Mutating a nanobody against a DinB family protein

The target is a DinB family protein from Acidobacteriota: MLALLQDLVQHKAYANAALLRAIREHEAAAQDDELRQLLHHIILANRFWLMLTLGRPFAREEEARIPESLAGIAARYRETHAQELEWISQAQESDLARMLETPFIPGRSFSVAQALMQVCLHSQGHRAQCASRLRLLGGTPPATDFILWLMERPLADWS

The starting nanobody, numbered sequentially rather than by an antibody scheme: QVQLVESGGGLVQAGGSLRLSCAASGFTIEGKIAAWYRQAPGKEREWVAAIYPIGDGTRYADSVKGRFTISRDNAKNTVYLQMNSLKPEDTAVYYCNVVEIWRGFPWDQYWGQGTQVTVSA

A model of the two together, with the target as the first chain:
């Protein structure tokens, strides 16, 4: 289980970086409020589950504030994915079985593995929405298929 | 204005029953998680029951299983807690809680002001 989740988390970082680059390189998309909101929503949800996994507080008011620039959003993605990748690179299978609780979902707990799956699935769904919006604005969505990524496992490129 | 208002509390003898209601206004409860909590004097607030939007799933604290039933009526925008076989240890202020799901993400909670339940021996 650990190796597959490591691949999924690494691919998520790669795919998100590729999407942000494609948006930045198309002026209409870089200025689009809908894309800015969707991009923030992806990372907001990721940070919620990551902070819960790390046992750190989630500063709701600060986290809800959408950065005014695409560069500010990209910085948040880079930091979040670096923290997430560092954590999972040192994780053991037993760490994935640890149960998480949150007052937002009372009476139910989830394993770290389930939280990581939620983050990956959620990001993929909203990345597809961003790709469709980018295409409508005349941009070119990046190729981010997981099975194609597995050919070389390229690293996220935040430049 | 978003508001949750609990009602139906009161004084009851051990072995009796009460039905608590939690009426929501300013938002709809359909598609959201609803829960009941309670706080006895000098104790931390504790979870009692939850009802989830998918599969009509319910969960209960061990101390109330088989005696309490959580339900909801989306048309009346109201959550209920049926409390049967009440014991003196059920004496507490009961609070309604609803979790607002924002784009599939559990973002915020709403709390009522509470209703007192007192169970006499």
């Amino acid at each position: 289980m650990l190796a597959l989740l490591q691949d999924l988390v690494q691919h998520k970082a790669y795919a998100n970086a590729a999407l942000l680059r494609a948006i930045r390189e198309h002026e209409a998309a870089a200025q689009d409020d809908e894309l800015r909101q969707l991009l923030h929503h992806i990372i907001l949800a990721n940070r919620f589950w990551l902070m819960l996994t790390l046992g750190r507080p989630f500063a709701r008011e600060e986290e809800a504030r959408i950065p005014e620039s695409l560069a500010g959003i990209a910085a948040r993605y880079r930091e979040t994915h670096a923290q997430e990748l560092e954590w999972i690179s040192q994780a053991q299978e037993s760490d994935l079985a640890r149960m998480l609780e949150t007052p937002f979902i009372p009476g139910r707990s989830f394993s770290v593995a389930q939280a990581l799956m939620q983050v990956c699935l959620h990001s993929q769904g909203h990345r597809a929405q961003c790709a469709s919006r980018l295409r409508l604005l005349g941009g070119t969505p990046p190729a981010t298929d997981f099975i194609l990524w597995l050919m070389e496992r390229p690293l996220a490129d935040w430049s | 204005q978003v508001q949750l208002v609990e009602s139906g509390g009161g004084l009851v003898q051990a072995g009796g029953s009460l039905r608590l209601s939690c009426a929501a206004s300013g938002f709809t409860i359909e598609g959201k998680i609803a829960a009941w909590y309670r706080q006895a004097p000098g104790k931390e607030r504790e979870w009692v029951a939850a009802i989830y939007p998918i599969g009509d799933g319910t969960r209960y604290a061990d101390s109330v299983k088989g005696r309490f039933t959580i339900s909801r009526d989306n048309a009346k925008n109201t959550v209920y807690l049926q409390m049967n076989s009440l014991k003196p240890e059920d004496t507490a202020v009961y609070y309604c809680n609803v979790v607002e799901i924002w784009r599939g993400f559990p973002w915020d909670q709403y709390w009522g002001q509470g209703t007192q339940v007192t169970v006499s021996a």

All structures and outcomes here are computed predictions, and none has been measured in the lab.

1. The first variant combines Tyr52Met and Trp107Tyr, and its predicted hold on the target is far looser than the starting design's. Beforehand, binder Tyr52 in CDR2 hydrogen-bonds to the backbone of target Pro106, while binder Trp107 in CDR3 rests against target Leu44 and Ala64. Methionine has no hydroxyl to make that bond, but the variant cannot be placed reliably on the target, so the cause is uncertain. The starting design remains the running best.

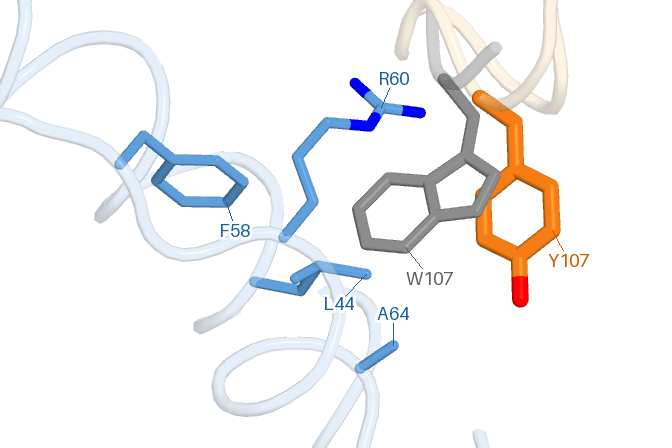
Trp107Tyr, with the old side chain gray, the new one orange, and target Leu44, Phe58, Arg60 and Ala64 blue. In every panel, a dashed line is a polar contact in that particular model; the text goes by what most predictions agree on, which may be fewer bonds.

2. Trp102Asn with Phe105Pro, both in CDR3, is predicted to stabilize binding. Binder Trp102 only grazes target His41, and the asparagine makes no lasting contact. At binder position 105, proline keeps phenylalanine's contacts with target Ala45 and Phe48 and trades Leu44 and Phe58 for Trp49. Its neighbors shift too: binder Pro106 leaves target Phe104 and gains Leu44, and binder Trp107 moves onto target Phe48 and Trp49. Proline may shape the loop to suit this hydrophobic patch, though neither mutation is tested alone. Both carry forward.

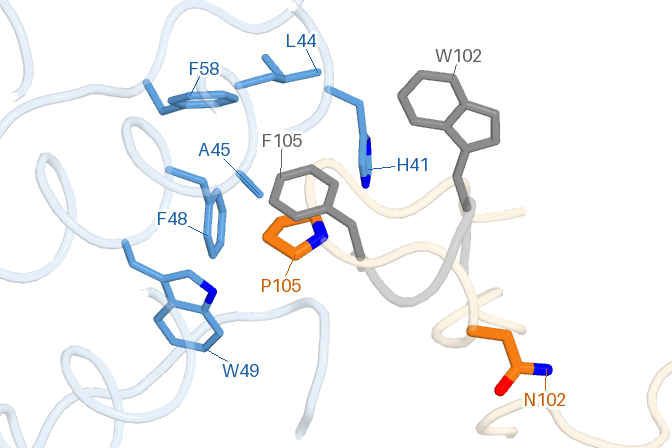
Phe105Pro and Trp102Asn beside target His41, Leu44, Ala45, Phe48, Trp49 and Phe58.

3. Predicted affinity after Tyr52Ser and Pro105Asn stands far below that of the running best. Binder Tyr52 bonds to the target Pro106 backbone and lies against target Arg108, which serine is probably too short to do. Asparagine puts a polar amide where the binder's proline meets target Ala45, Phe48 and Trp49. Either could hurt, but the variant has no dependable bound structure to inspect.

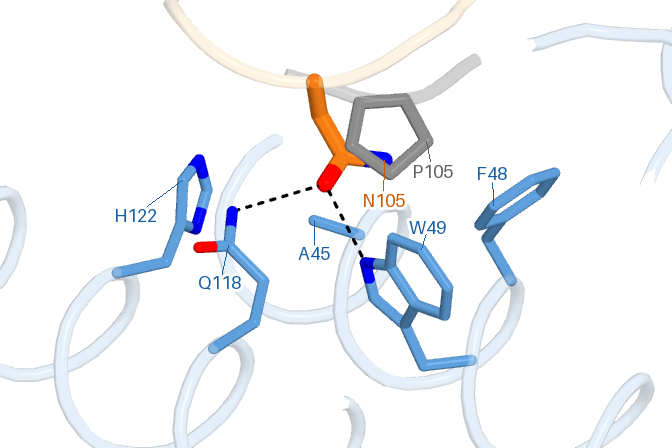
Pro105Asn with target Ala45, Phe48, Trp49, Gln118 and His122.

4. In the variant with Arg103Tyr and Pro105Val, the binder's modelled hold is weaker. The backbone hydrogen bond from binder position 103 switches from target His41 to His122. Valine keeps the contact with target Ala45 but loses Phe48 and Trp49, which suggests that being small and nonpolar is not enough to replace the proline ring. Neither mutation is kept.

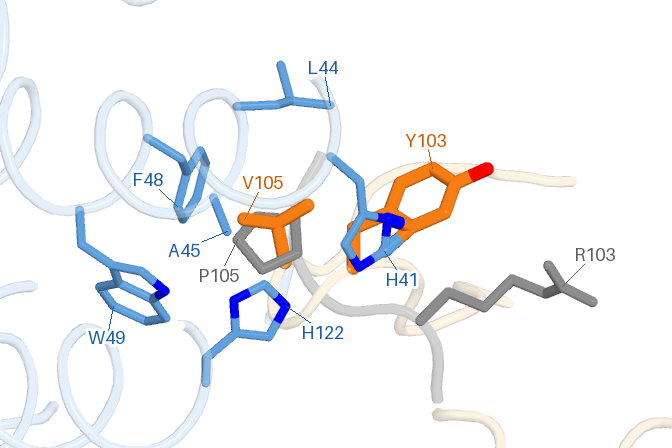
Pro105Val and Arg103Tyr near target His41, Ala45, Phe48, Trp49 and His122.

5. By the model's reckoning, Ile33Gly with Pro106Ile makes a far weaker binder than the running best. Binder Ile33 in CDR1 sits against target Ile105, a hydrophobic contact that disappears with glycine. Binder Pro106 touches target Leu44, Phe58 and Arg60, whereas isoleucine keeps only Leu44. Binder Trp107 also comes away from target Trp49 and Ile105, so packing suffers in both CDRs.

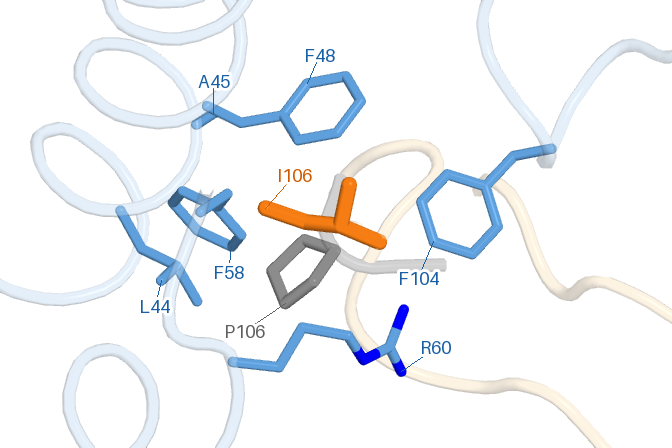
Pro106Ile among target Leu44, Phe48, Phe58, Arg60 and Phe104.

6. For Ile33Thr with Ala50Thr, the computed call is far worse. The smaller, more polar threonine at binder position 33 loses target Ile105, while position 50 in CDR2 only brushes target Pro106 with either side chain. Binder Tyr52 picks up target Ile105, but binder Val99 loses its packing against target Phe104. The likely cost is poorer coverage of this nonpolar target loop.

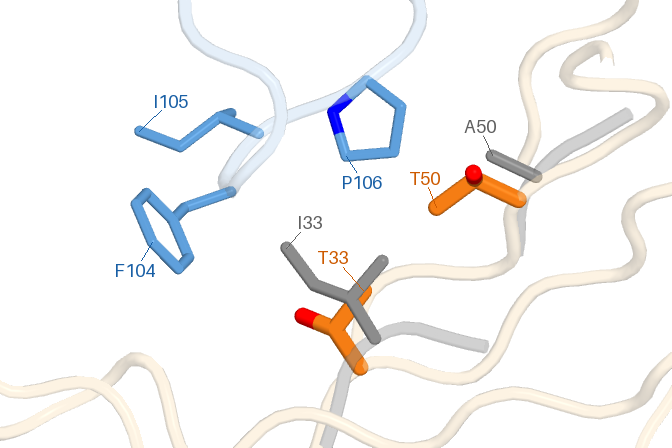
Ile33Thr and Ala50Thr facing target Phe104, Ile105 and Pro106.

7. With Pro105Gln and Pro106Asp, the predicted hold becomes much looser. Glutamine leaves the proline's seat on target Ala45, Phe48 and Trp49 and merely skims other residues, including Gln37, His40 and Leu44. Aspartate forms a salt bridge with target Arg60 in place of packing against Leu44, Phe58 and Arg60. Binder Arg59 also loses its hydrogen bond to the target Gly107 backbone. The new charge pair apparently cannot repay the lost hydrophobic fit.

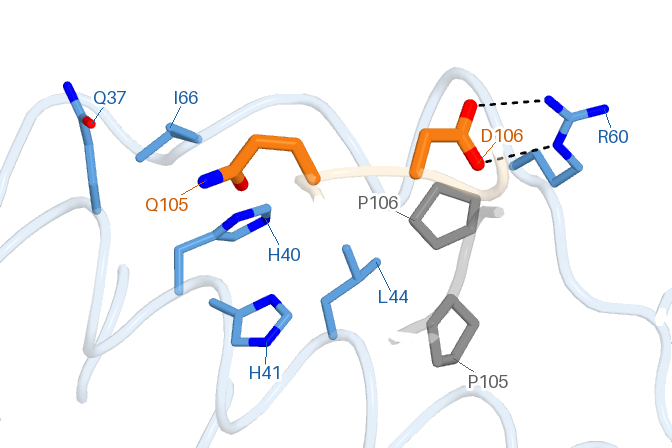
Pro105Gln and Pro106Asp, with the old binder overlaid on the new pose, near target Gln37, His40, Leu44, Arg60 and Ile66.

8. Ile33Val with Trp107Val is predicted to be strongly destabilizing for binding. At binder position 33, even valine, just one carbon smaller, loses target Ile105. Binder position 107 gives up packing against target Phe48, Trp49, Phe104 and Ile105 for a backbone hydrogen bond to Arg60. Binder Tyr52 and Pro106 take over some of that surface, seemingly too little to compensate.

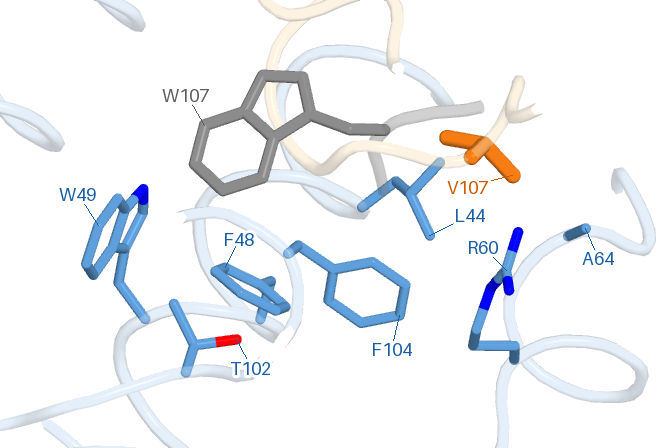
Trp107Val with target Leu44, Phe48, Trp49, Arg60 and Phe104.

9. Expected affinity after Arg103Gly and Trp107Lys stands above that of the running best. The backbone at binder position 103 now hydrogen-bonds to target Trp49 and Gln118 instead of His41, and binder Asn102 takes up a bond to His41. Lysine makes no persistent contact, so the tryptophan's broad packing proves dispensable in this combination. Binder Ile101 replaces Val99 and Gln109 against target Phe104. Glycine's flexibility may let the loop settle closer, perhaps helped by removal of the bulky tryptophan. Both mutations join the running best.

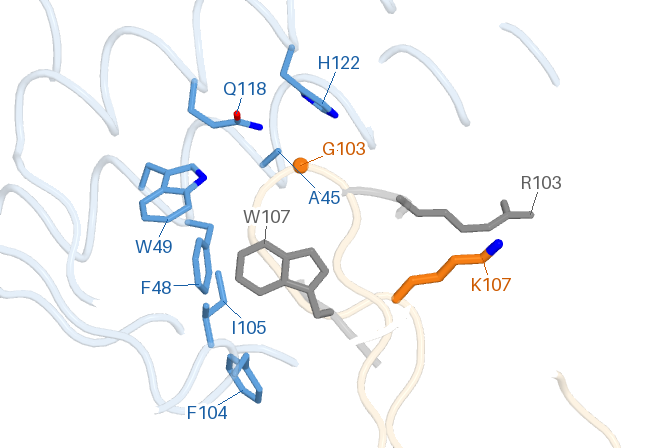
Trp107Lys and Arg103Gly with target Phe48, Trp49, Phe104, Ile105 and Gln118.

10. In the variant carrying Gly57Ser, Asn102Arg and Gly103Asp, the computed hold is much weaker. Binder position 57 in CDR2 has no stable contact before or after. Arginine loses asparagine's hydrogen bond and packing with target His41, and the backbone at binder position 103 abandons target Trp49 and Gln118 for His41. Binder Ile101 also leaves target Phe104, largely undoing the previous rearrangement.

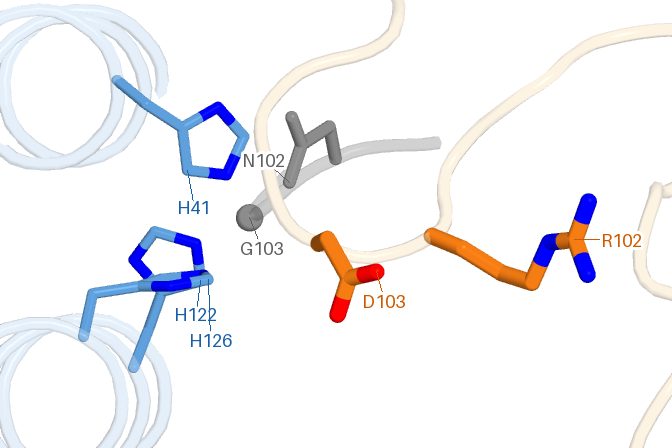
Gly103Asp and Asn102Arg, with the old binder overlaid on the new pose, beside target His41, His122 and His126.

11. The model rates Asn102Thr with Gly103Trp a far weaker binder than the running best. Threonine still touches target His41 but lacks asparagine's hydrogen bond to it. Tryptophan adds packing against target His122 and retains the backbone bond to Gln118, while the bond to Trp49 goes. Well-placed hydrogen bonds seem to matter more here than added bulk.

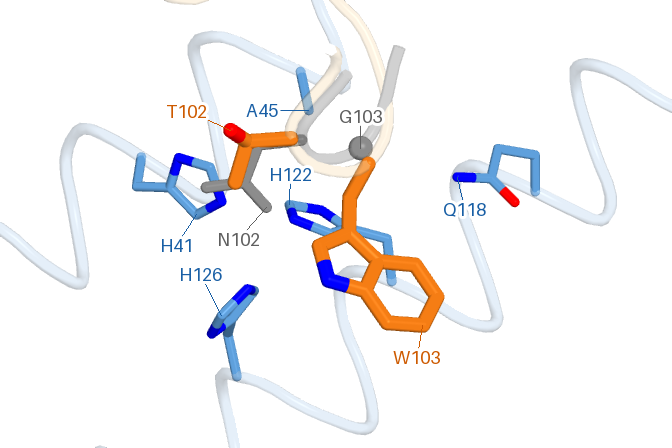
Gly103Trp and Asn102Thr near target His41, Gln118, His122 and His126.

12. Gly103Asp with Pro105Phe comes out far worse in the prediction. Like tryptophan, aspartate leans on target His122 and keeps the backbone bond to Gln118 but not Trp49. Phenylalanine covers target Leu44, Ala45 and Phe48, as the proline now does, and adds Phe58. Binder Ile101 loses target Phe104. Since local packing at binder position 105 survives, altered loop geometry is a plausible explanation.

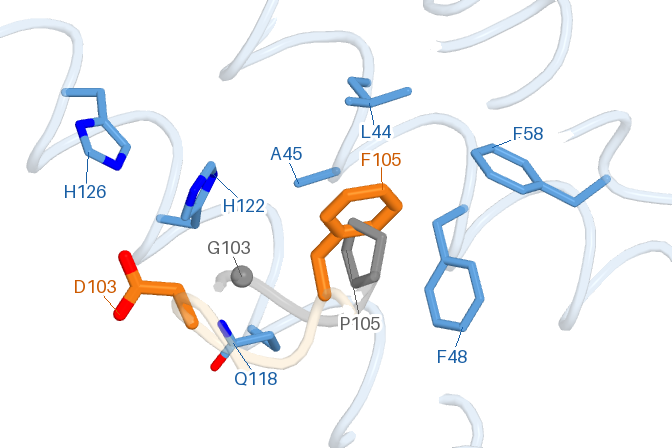
Pro105Phe and Gly103Asp with target Leu44, Ala45, Phe48, Phe58, Gln118 and His122.

13. Tyr52Trp, Val99Thr and Gly103Asp together greatly loosen the predicted hold. Tryptophan lies against target Ile105, Pro106 and Arg108 but lacks tyrosine's bond to the target backbone. Binder position 99 stays at the fringe of target Phe104. Aspartate bonds to target His126, yet its backbone switches from Trp49 and Gln118 to His41, which binder Asn102 no longer contacts. Either disrupted set of hydrogen bonds could account for the drop.

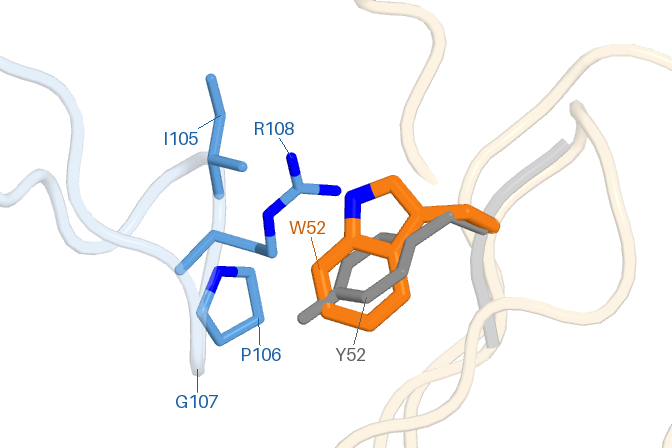
Tyr52Trp beside target Ile105, Pro106, Gly107 and Arg108.

14. The computed verdict on Gly103Ala with Gly104Ile is strongly destabilizing for binding. Isoleucine turns a glancing contact with target Phe48 and Trp49 into real packing and also reaches target Ile105. Alanine, however, loses the backbone bonds to target Trp49 and Gln118. Binder Ile101 comes off target Phe104 and Ile105, and binder Asn102 loses its bond to target His41. The loop may have little room for side chains at this glycine pair.

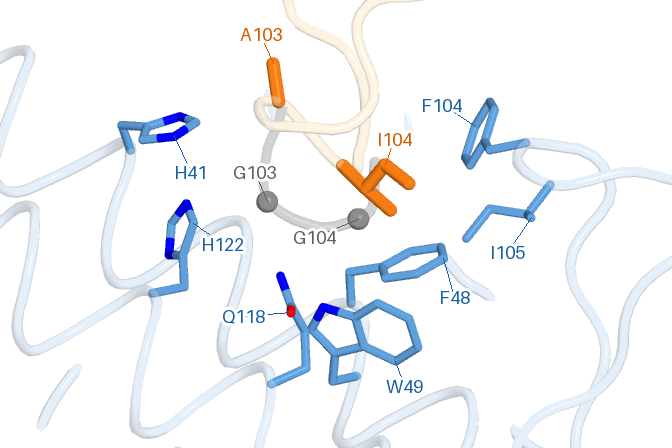
Gly104Ile and Gly103Ala among target His41, Phe48, Trp49, Phe104, Ile105 and Gln118.

15. Predicted affinity after Glu30Ser, Asn102Glu and Gln109Ile stands above that of the running best. Binder position 30 in CDR1 makes no lasting contact either way. Glutamate at position 102 keeps asparagine's bond and packing with target His41 and adds hydrogen bonds to His122 and His126. Its longer reach and carboxylate plausibly suit clustered histidines, which can donate hydrogen bonds. Isoleucine settles against target Phe104, which the glutamine only grazes. The contributions cannot be separated, and all three mutations carry forward.

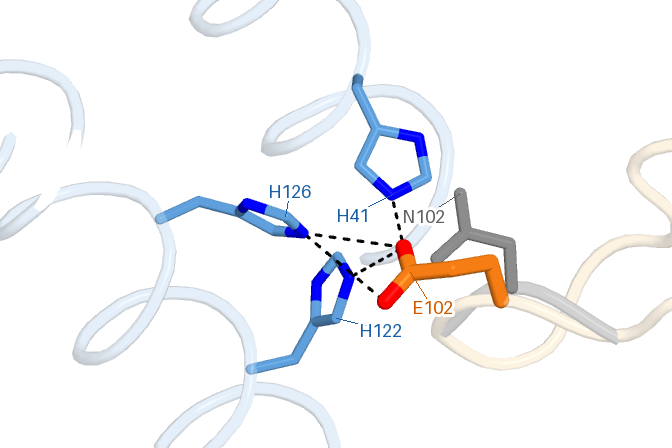
Asn102Glu with target His41, His122 and His126.

16. In the variant with Ile101Lys, Glu102Ile and Pro105Tyr, the modelled hold is far weaker. Lysine retains the contacts with target Phe104 and Ile105, though it brings a charge to a nonpolar surface. Tyrosine touches the same target residues as proline. Isoleucine at binder position 102 still rests on target His41 but cannot hydrogen-bond to the histidines through its side chain. That is the most visible loss, and new bonds from binder Tyr37 to the target Pro103 backbone and from the binder Pro106 backbone to target Arg60 do not rescue the variant.

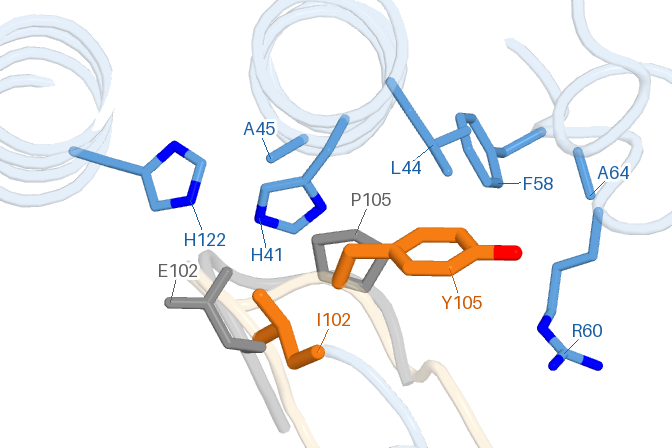
Pro105Tyr and Glu102Ile near target His41, Leu44, Ala45, Phe58, Arg60 and His122.

The best design overall is variant 15, which is predicted to bind far better than the start. It carries Glu30Ser, Trp102Glu, Arg103Gly, Phe105Pro, Trp107Lys and Gln109Ile.

Its sequence is: QVQLVESGGGLVQAGGSLRLSCAASGFTISGKIAAWYRQAPGKEREWVAAIYPIGDGTRYADSVKGRFTISRDNAKNTVYLQMNSLKPEDTAVYYCNVVEIEGGPPKDIYWGQGTQVTVSA

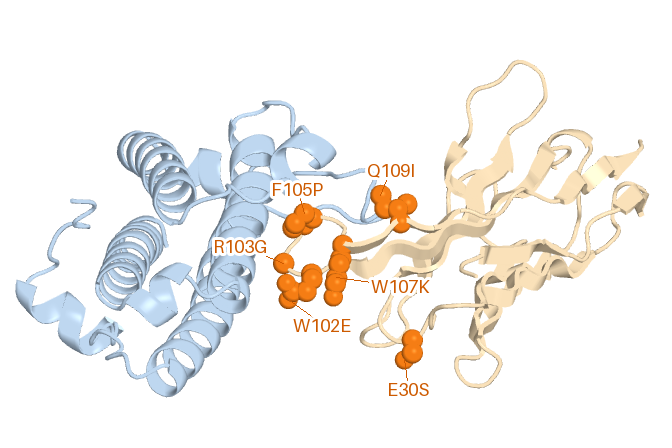
The whole final complex, with the target pale blue, the binder pale orange and the side chains that differ from the start as orange spheres.

Every variant changes several residues, so the preferences at individual positions are inferences. Against the target's helices, the predictions favor a CDR3 that combines hydrogen bonds with compact packing. Binder position 102 does best with glutamate reaching target His41, His122 and His126. Position 103 favors glycine, whose backbone bonds to target Trp49 and Gln118, and position 105 favors proline against target Leu44, Ala45, Phe48 and nearby Phe58.

Along the target loop from Phe104 to Arg108, the predictions favor mostly hydrophobic cover. Binder Ile33, Ile101 and Ile109 together cover target Phe104 and Ile105, and binder Pro106 meets target Phe104 and Arg60. The binder's framework Trp47 lies against target Pro106 and Gly107, and its Arg59 against target Gly107 and Arg108. Binder Tyr52 supplies both a ring against target Arg108 and a hydrogen bond to the target Pro106 backbone.

The predictions argue against shortening binder Ile33, replacing its Tyr52, Pro105 or Pro106, or adding side chains to its Gly103 and Gly104 pair. An extra contact or salt bridge does not pay off in these models when the surrounding hydrogen bonds or packing are lost along the way.